Side-chain changes in a minibinder against a Marispirochaeta protein

The target was a glutaredoxin domain-containing protein from Marispirochaeta.

Target sequence: MKADYTKPEGGLETPELTLYGLSFCDHCREAKELLESMGLSFRYLQVDRLPKKEIVRIKRKIEPAGGKSIVYPVLKTDNDFLYGFDQTIWQQKLRQAAEVR

Starting binder sequence: MKSSSYDIEELAEEILKLLREYLKNGGSEEAREEIEERLQQIYLVSPEYAKAFEKALEEMMKENPELNTPEVKKVLEEIIKEVKKEEQ

This is the structural model for those sequences.
Amino acid sequence: MKADYTKPEGGLETPELTLYGLSFCDHCREAKELLESMGLSFRYLQVDRLPKKEIVRIKRKIEPAGGKSIVYPVLKTDNDFLYGFDQTIWQQKLRQAAEVR
Amino acid sequence: MKSSSYDIEELAEEILKLLREYLKNGGSEEAREEIEERLQQIYLVSPEYAKAFEKALEEMMKENPELNTPEVKKVLEEIIKEVKKEEQ
């Protein structure tokens, strides 16, 4: 049984998407709006609102290689992570993922 | 520098709200724990903005004299010290 949120409108068959953001991050809001405008289903997590144990777990899961700081927002697709919002790059990647299916 | 994509003042305002609730509840342990949990969350997600956040909080407390008391400052200082130690 799925425990995921009911997503915004977007019943297209797309990769499972998770958007990791911060409640005080302007670019995170922009990323969320992009995904909604494309009609995509996604899980949205405000990492700074999670319990302490979950914050530690999530940071470990999404941190980039090489010990670099996490640049929010982070988008997890089935096969990849995108760090830092760029509308053109995110649109291209998300369109390519949908087409390959 | 483009580091201002984060609304640090919004975070500081959130802490002020919790401090007001702490006072309304007579300094209860539950209210103190809410402040501690939020500060832990803030410091855990990105220590890089901690200095800017602390400066904004200090300045906003000066603008809110009902919060800028020895009791409130002592509680806040104790929590911040503990949170910073846990990051290491």
């Amino acid at each position: 049984m799925k425990a995921d949120y009911t997503k915004p409108e977007g019943g297209l068959e797309t990769p499972e998407l998770t958007l990791y953001g911060l409640s005080f991050c302007d670019h995170c809001r922009e990323a969320k709006e992009l995904l909604e405008s494309m009609g995509l289903s996604f899980r949205y997590l405000q990492v700074d609102r999670l319990p302490k144990k979950e914050i530690v777990r999530i940071k470990r899961k999404i941190e980039p290689a090489g010990g670099k700081s996490i640049v929010y927002p982070v988008l997890k697709t089935d096969n990849d992570f995108l760090y830092g919002f760029d509308q053109t790059i995110w649109q291209q990647k998300l369109r390519q993922a949908a087409e390959v299916r | 520098m483009k580091s201002s994509s984060y609304d640090i003042e919004e975070l500081a305002e959130e802490i002020l709200k919790l401090l007001r609730e702490y006072l309304k509840n007579g300094g209860s342990e539950e209210a103190r724990e809410e402040i501690e949990e939020r500060l832990q969350q803030i410091y855990l997600v990105s220590p890089e903005y901690a200095k800017a956040f602390e400066k904004a909080l200090e300045e906003m407390m000066k603008e809110n004299p009902e919060l800028n008391t020895p009791e409130v400052k002592k509680v806040l200082e104790e929590i911040i010290k503990e949170v910073k130690k846990e990051e290491q």

All structures were computer models, and all binding outcomes were predicted from them rather than measured.

The first variant, Y6F/V45K, changed the binder's Tyr6, which lay against target Leu22, Phe24 and Cys25, and Val45, which touched target Leu22, Phe24, Val47, Asp48 and Ile55. Predicted binding was far worse than for the parent, the best design so far. No reliable complex emerged. A charged lysine probably suited this largely nonpolar patch poorly, although the changes were not separated.

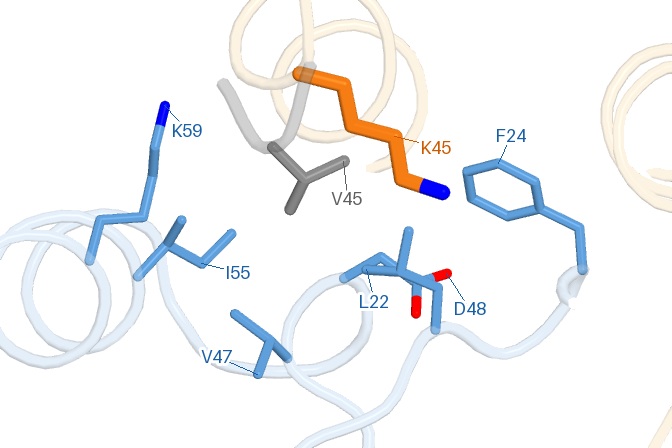
V45K laid onto the earlier design's pose near target Leu22, Phe24 and Ile55, with the old side chain gray, the new one orange and target residues blue. Only one of the repeated predictions is pictured each time, with dashes for its possible hydrogen bonds; a bond that most other predictions lack is treated as absent in the text.

Y6R/V45I altered the same two binder residues. Modeled binding was greatly diminished, again without a dependable pose. Isoleucine keeps valine's nonpolar character, so if position 45 was responsible, space there may have been tight.

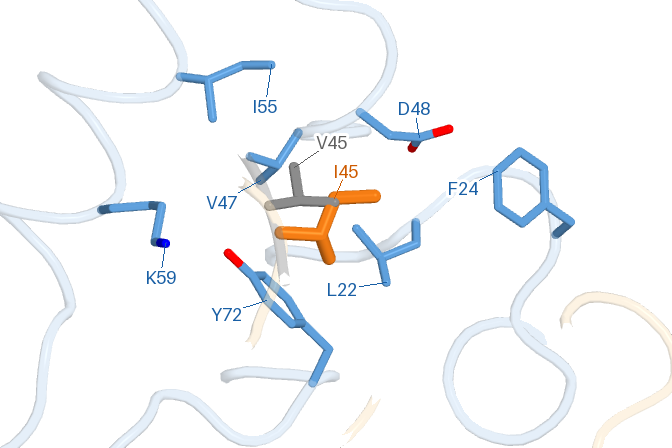
V45I near target Leu22, Phe24, Val47 and Ile55.

S3Y/E10R replaced the binder's Ser3, which had no lasting contact, and Glu10, which grazed target Ser23 and Phe24. These changes gave a stronger predicted binder, which became the parent. Arg10 formed a salt bridge with target Asp26, while Tyr3 found no steady partner. Placing a positive charge near that aspartate was the likelier benefit, though neither change was tested alone.

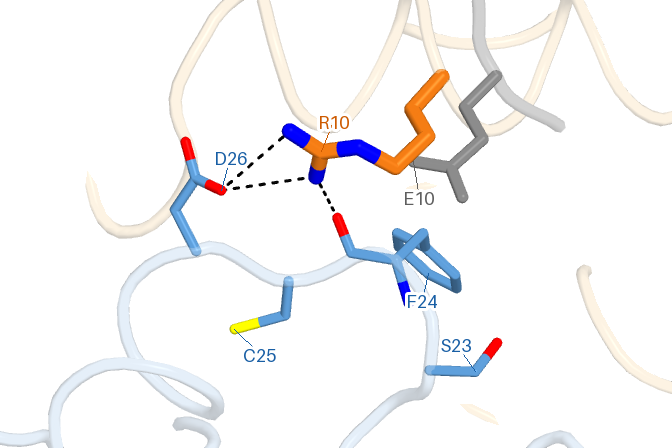
E10R near target Ser23, Phe24 and Asp26.

Q41W replaced a binder glutamine that rested on target Asp48 and Ile55 and hydrogen-bonded to the backbone of target Leu50. Computed affinity was far lower than the parent's, and no convincing complex formed. The rigid indole was probably too large and unable to reproduce glutamine's hydrogen bond.

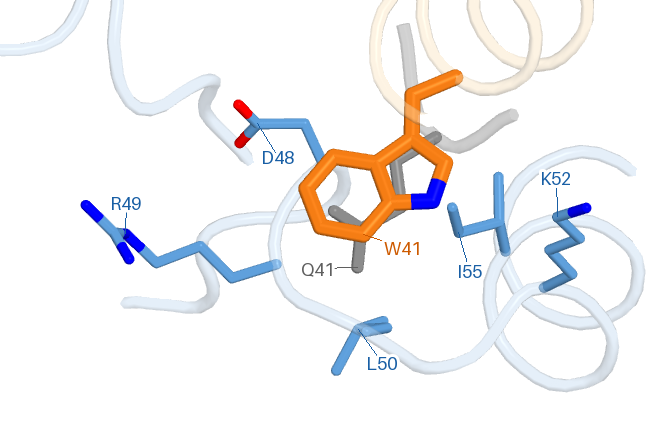
Q41W near target Asp48, Leu50 and Ile55.

In L44E/Y49V, the binder lost Tyr49, then without a steady contact, and Leu44, which lay against target Lys52 and Ile55 and made a backbone hydrogen bond to target Lys59. This variant was predicted to underperform the parent badly. Its placement was uncertain. Despite the nearby lysines, glutamate may have been a poor substitute for leucine's nonpolar surface, but Y49V could also have contributed.

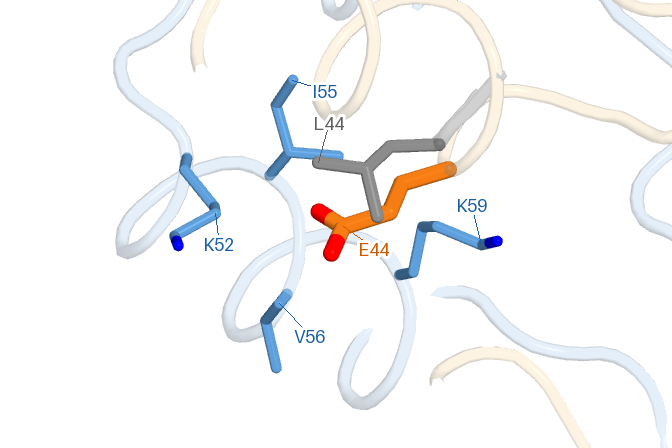
L44E near target Lys52, Ile55 and Lys59.

R10K/L44I changed binder Leu44 again, together with Arg10, the partner of target Asp26. The predicted verdict was much worse binding, with no trustworthy pose. Both changes were conservative, suggesting that arginine's reach, leucine's shape or both mattered beyond charge and hydrophobicity.

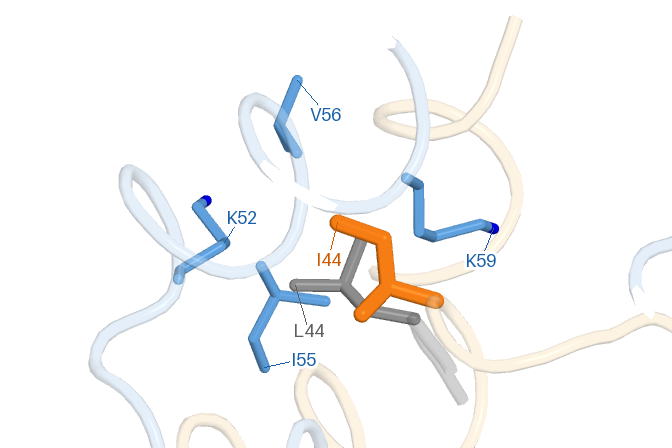
L44I near target Lys52, Ile55 and Val56.

Y6R was next made alone, in a parent whose Tyr6 no longer touched the target steadily. Modeled binding was enhanced, and the change was kept. Arg6 only brushed target Asp26, too little to explain the gain. The result cast suspicion on V45I in the earlier pairing, although that parent had been different.

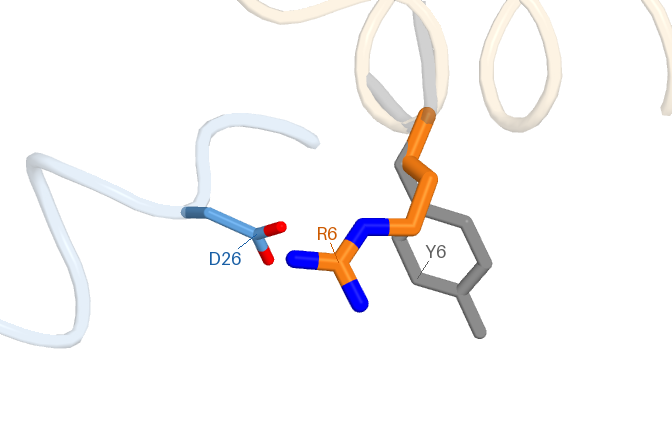
Y6R near target Asp26.

D7A/L11E replaced the binder's Asp7, which touched target Cys25 and hydrogen-bonded to the backbone of target Asp26 despite their like charges, and Leu11, which lay on target Phe24. The pair left a far weaker predicted binder that could not be placed reliably. Losing the hydrogen bond or putting a charge against the aromatic ring might each have been responsible.

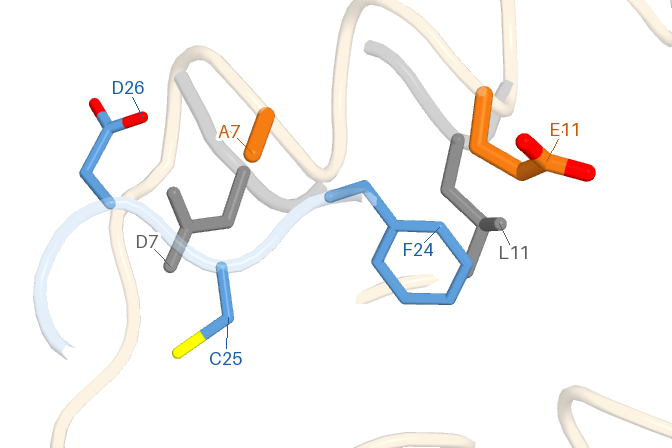
D7A/L11E near target Phe24, Cys25 and Asp26.

Y49L changed the binder's Tyr49, which by now contacted target Leu22 and Phe24. Predicted affinity was higher, and this variant became the parent. Leu49 retained the Phe24 contact. Binder Gln41 gained a hydrogen bond to the backbone of target Arg49, while binder Val45 gained a backbone hydrogen bond to target Lys59 and lost touch with target Val47. The smaller side chain may have let the neighboring helix settle more favorably.

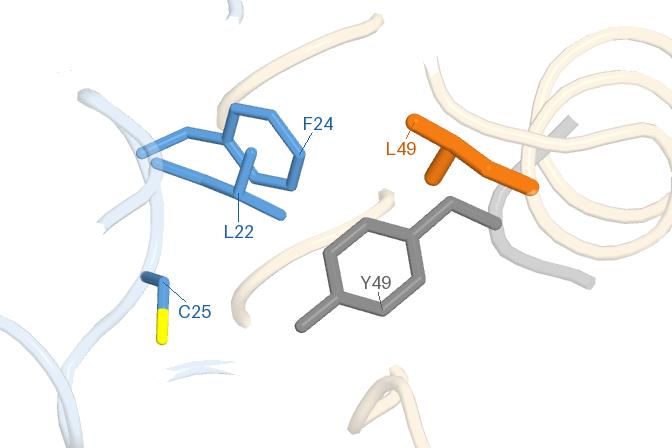
Y49L near target Leu22 and Phe24.

K2Q/D7E altered the binder's Lys2, which touched target Val71, and Asp7, now against target Phe24 as well as Cys25 and Asp26. The variant roughly matched the parent in predicted binding and was not kept. Glu7 preserved the aspartate's contacts, suggesting that either acid could serve. Gln2 hydrogen-bonded to the backbone of target Ile70 and Tyr72, and binder Tyr3 reached target Phe24, without net benefit.

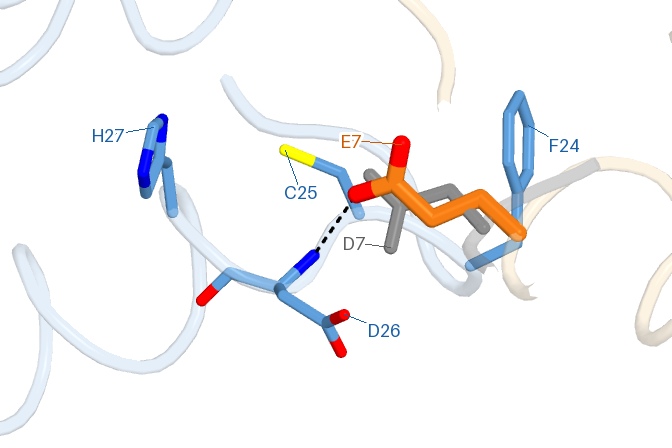
D7E near target Phe24, Cys25 and Asp26.

V75A shortened a residue in the binder's fourth helix that had no regular target contact. Predicted binding held steady, and the parent was retained. Ala75 made no contact either, consistent with a position outside the interface.

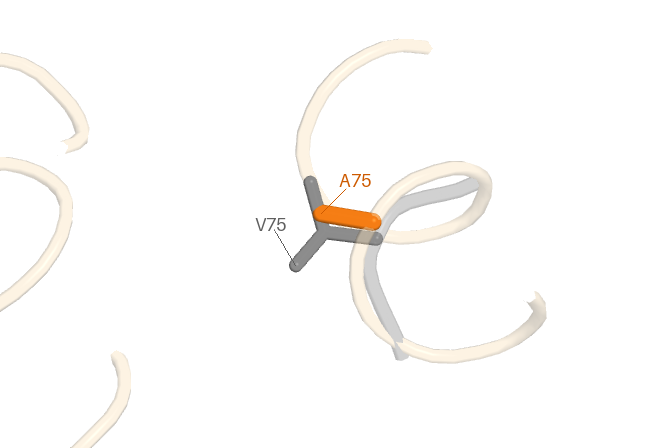
V75A, with no target residue close enough to be drawn.

K2L/Y3I replaced the binder's Lys2, beside target Val71, and Tyr3, which skimmed target Leu22, Ile70 and Tyr72. Modeled binding was essentially preserved, so the parent stayed. Leu2 had no steady partner, whereas Ile3 settled against target Leu22 and Phe24. This terminal loop seemed able to trade contacts with little consequence.

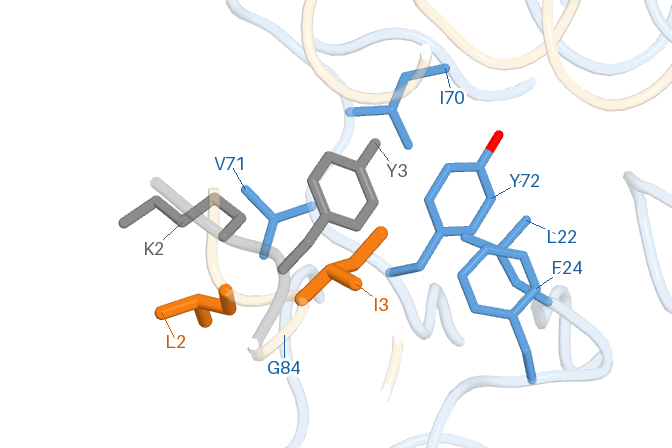
K2L/Y3I near target Leu22, Phe24 and Val71.

D7A/L11T returned to binder Asp7 and Leu11, both touching target Phe24. These changes produced a much weaker predicted binder. Both new residues still met Phe24, but Ala7 lacked the Cys25 contact and the hydrogen bond to the Asp26 backbone. A new hydrogen bond from binder Ser4 to target Asp26 apparently did not compensate. D7A was common to both variants at this pair of positions, implicating it without excluding its partners.

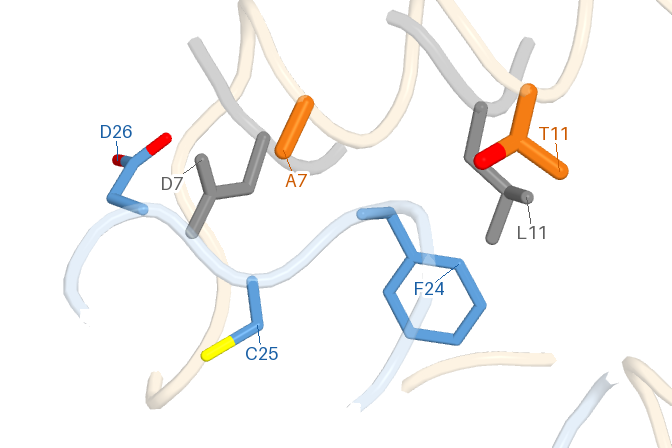
D7A/L11T near target Phe24, Cys25 and Asp26.

L11F/Q40H changed the binder's Leu11, on target Phe24, and Gln40, against target Lys52. Computed affinity was lower than the parent's. The new residues kept those partners, and a few nonpolar contacts appeared elsewhere, but binder Asp7 left Phe24 and binder Gln41 lost its contact and hydrogen bond with target Arg49. Either new ring may have nudged the helices out of position.

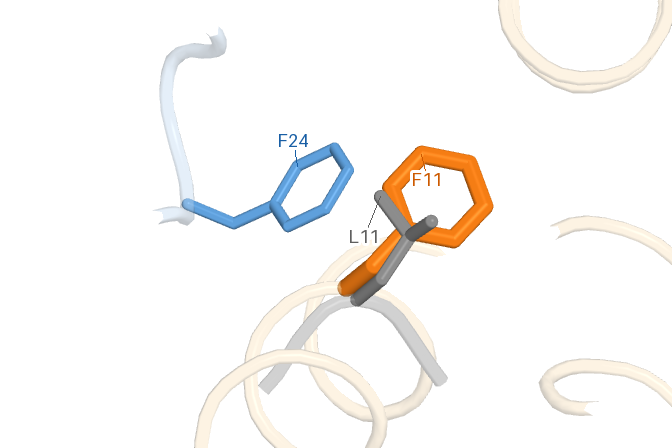
L11F near target Phe24.

R6E reversed the charge of binder Arg6, which lightly touched target Asp26. The variant was predicted to perform about as well as the parent and was not adopted. Glu6 had no steady contact, and binder Lys2 left target Val71. The earlier gain from Y6R therefore probably owed more to removing tyrosine than to adding positive charge.

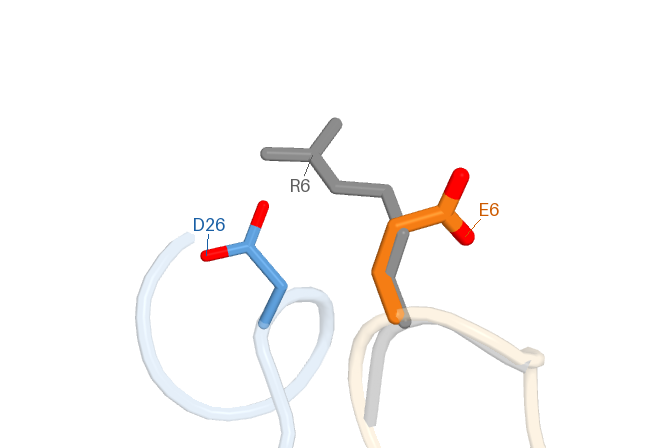
R6E near target Asp26.

R10P/F53V replaced the binder's Phe53, which made no steady target contact, and Arg10, which now lay on target Phe24 and hydrogen-bonded to its backbone while pairing with target Asp26. Predicted binding worsened. Pro10 kept only the packing against Phe24, and binder Asp7 slipped from target Phe24 and Cys25, although binder Arg6 took over the salt bridge. Proline may have distorted the first helix, while Val53, still away from the target, may have affected the fold.

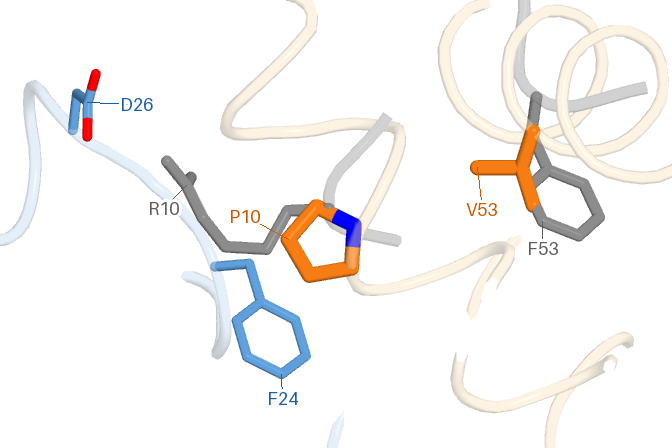
R10P near target Phe24 and Asp26.

L11A/Q40L again changed the binder residues facing target Phe24 and Lys52, respectively. Modeled binding was about the same, and the parent remained. Both contacts persisted, while gains elsewhere, including binder Tyr3 against target Leu22 and Phe24, accompanied losses such as the bond from binder Val45 to target Lys59. Position 11 evidently could do without a large side chain in this pairing, adding to the suspicion on D7A.

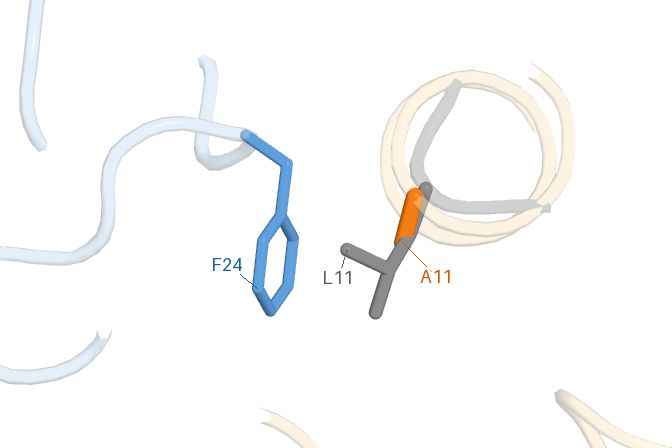
L11A near target Phe24.

R10H/R38K replaced the binder's Arg10, engaged with target Phe24 and Asp26, and Arg38. The latter hydrogen-bonded to target Ser23 and the Asp48 backbone, formed a salt bridge with Asp48, and lay against the like-charged target Arg49. The result was a far weaker predicted binder with no credible pose. Histidine is shorter and mostly neutral, and lysine lacks arginine's broad hydrogen-bonding group, so either change could have been costly.

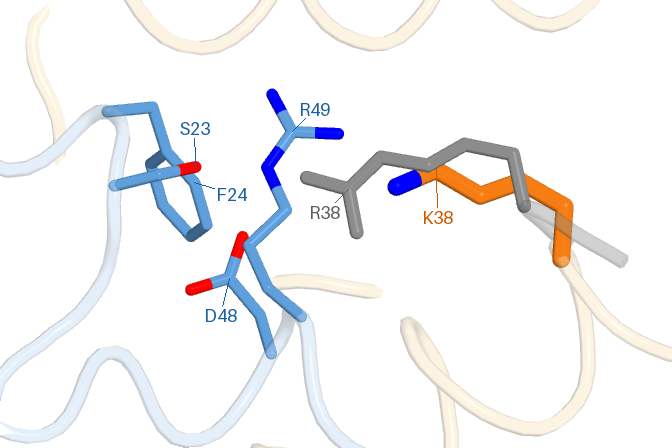
R38K near target Ser23, Asp48 and Arg49.

The best design overall was the parent established by Y49L, carrying S3Y/Y6R/E10R/Y49L. Its modeled interface was confident, and its predicted binding was far better than that of the starting design.

Final binder sequence: MKYSSRDIERLAEEILKLLREYLKNGGSEEAREEIEERLQQIYLVSPELAKAFEKALEEMMKENPELNTPEVKKVLEEIIKEVKKEEQ

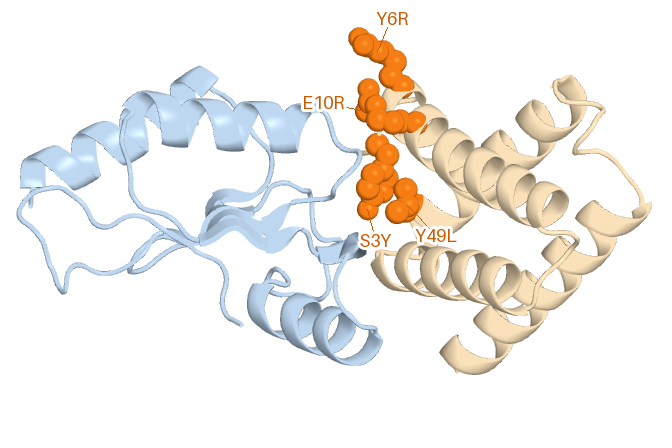
The whole final complex, with the target pale blue, the binder pale orange and side chains differing from the start as orange spheres.

The predictions favored a binder that gripped two neighboring parts of the target. Around target Phe24 to Asp26, they favored aspartate or glutamate at binder position 7 for a hydrogen bond to the target backbone, arginine at 10 to pair with Asp26, and leucine over tyrosine at 49. Leucine or alanine served at 11. Along target Asp48 to Lys59, they favored keeping binder Arg38 and Gln41 for polar bonds, and Leu44 and Val45 for close nonpolar packing. Binder Glu14 and Glu86 added salt bridges to target Arg49 and Lys52, but were never varied. Binder positions 2, 3 and 75 were tolerant, and position 6 accepted either charge.

The clearest change to avoid was tryptophan at binder position 41. Evidence from paired changes also argued against alanine at 7, replacing the arginines at 10 and 38, charged or aromatic residues at 11, and any change of charge or shape at 44 and 45.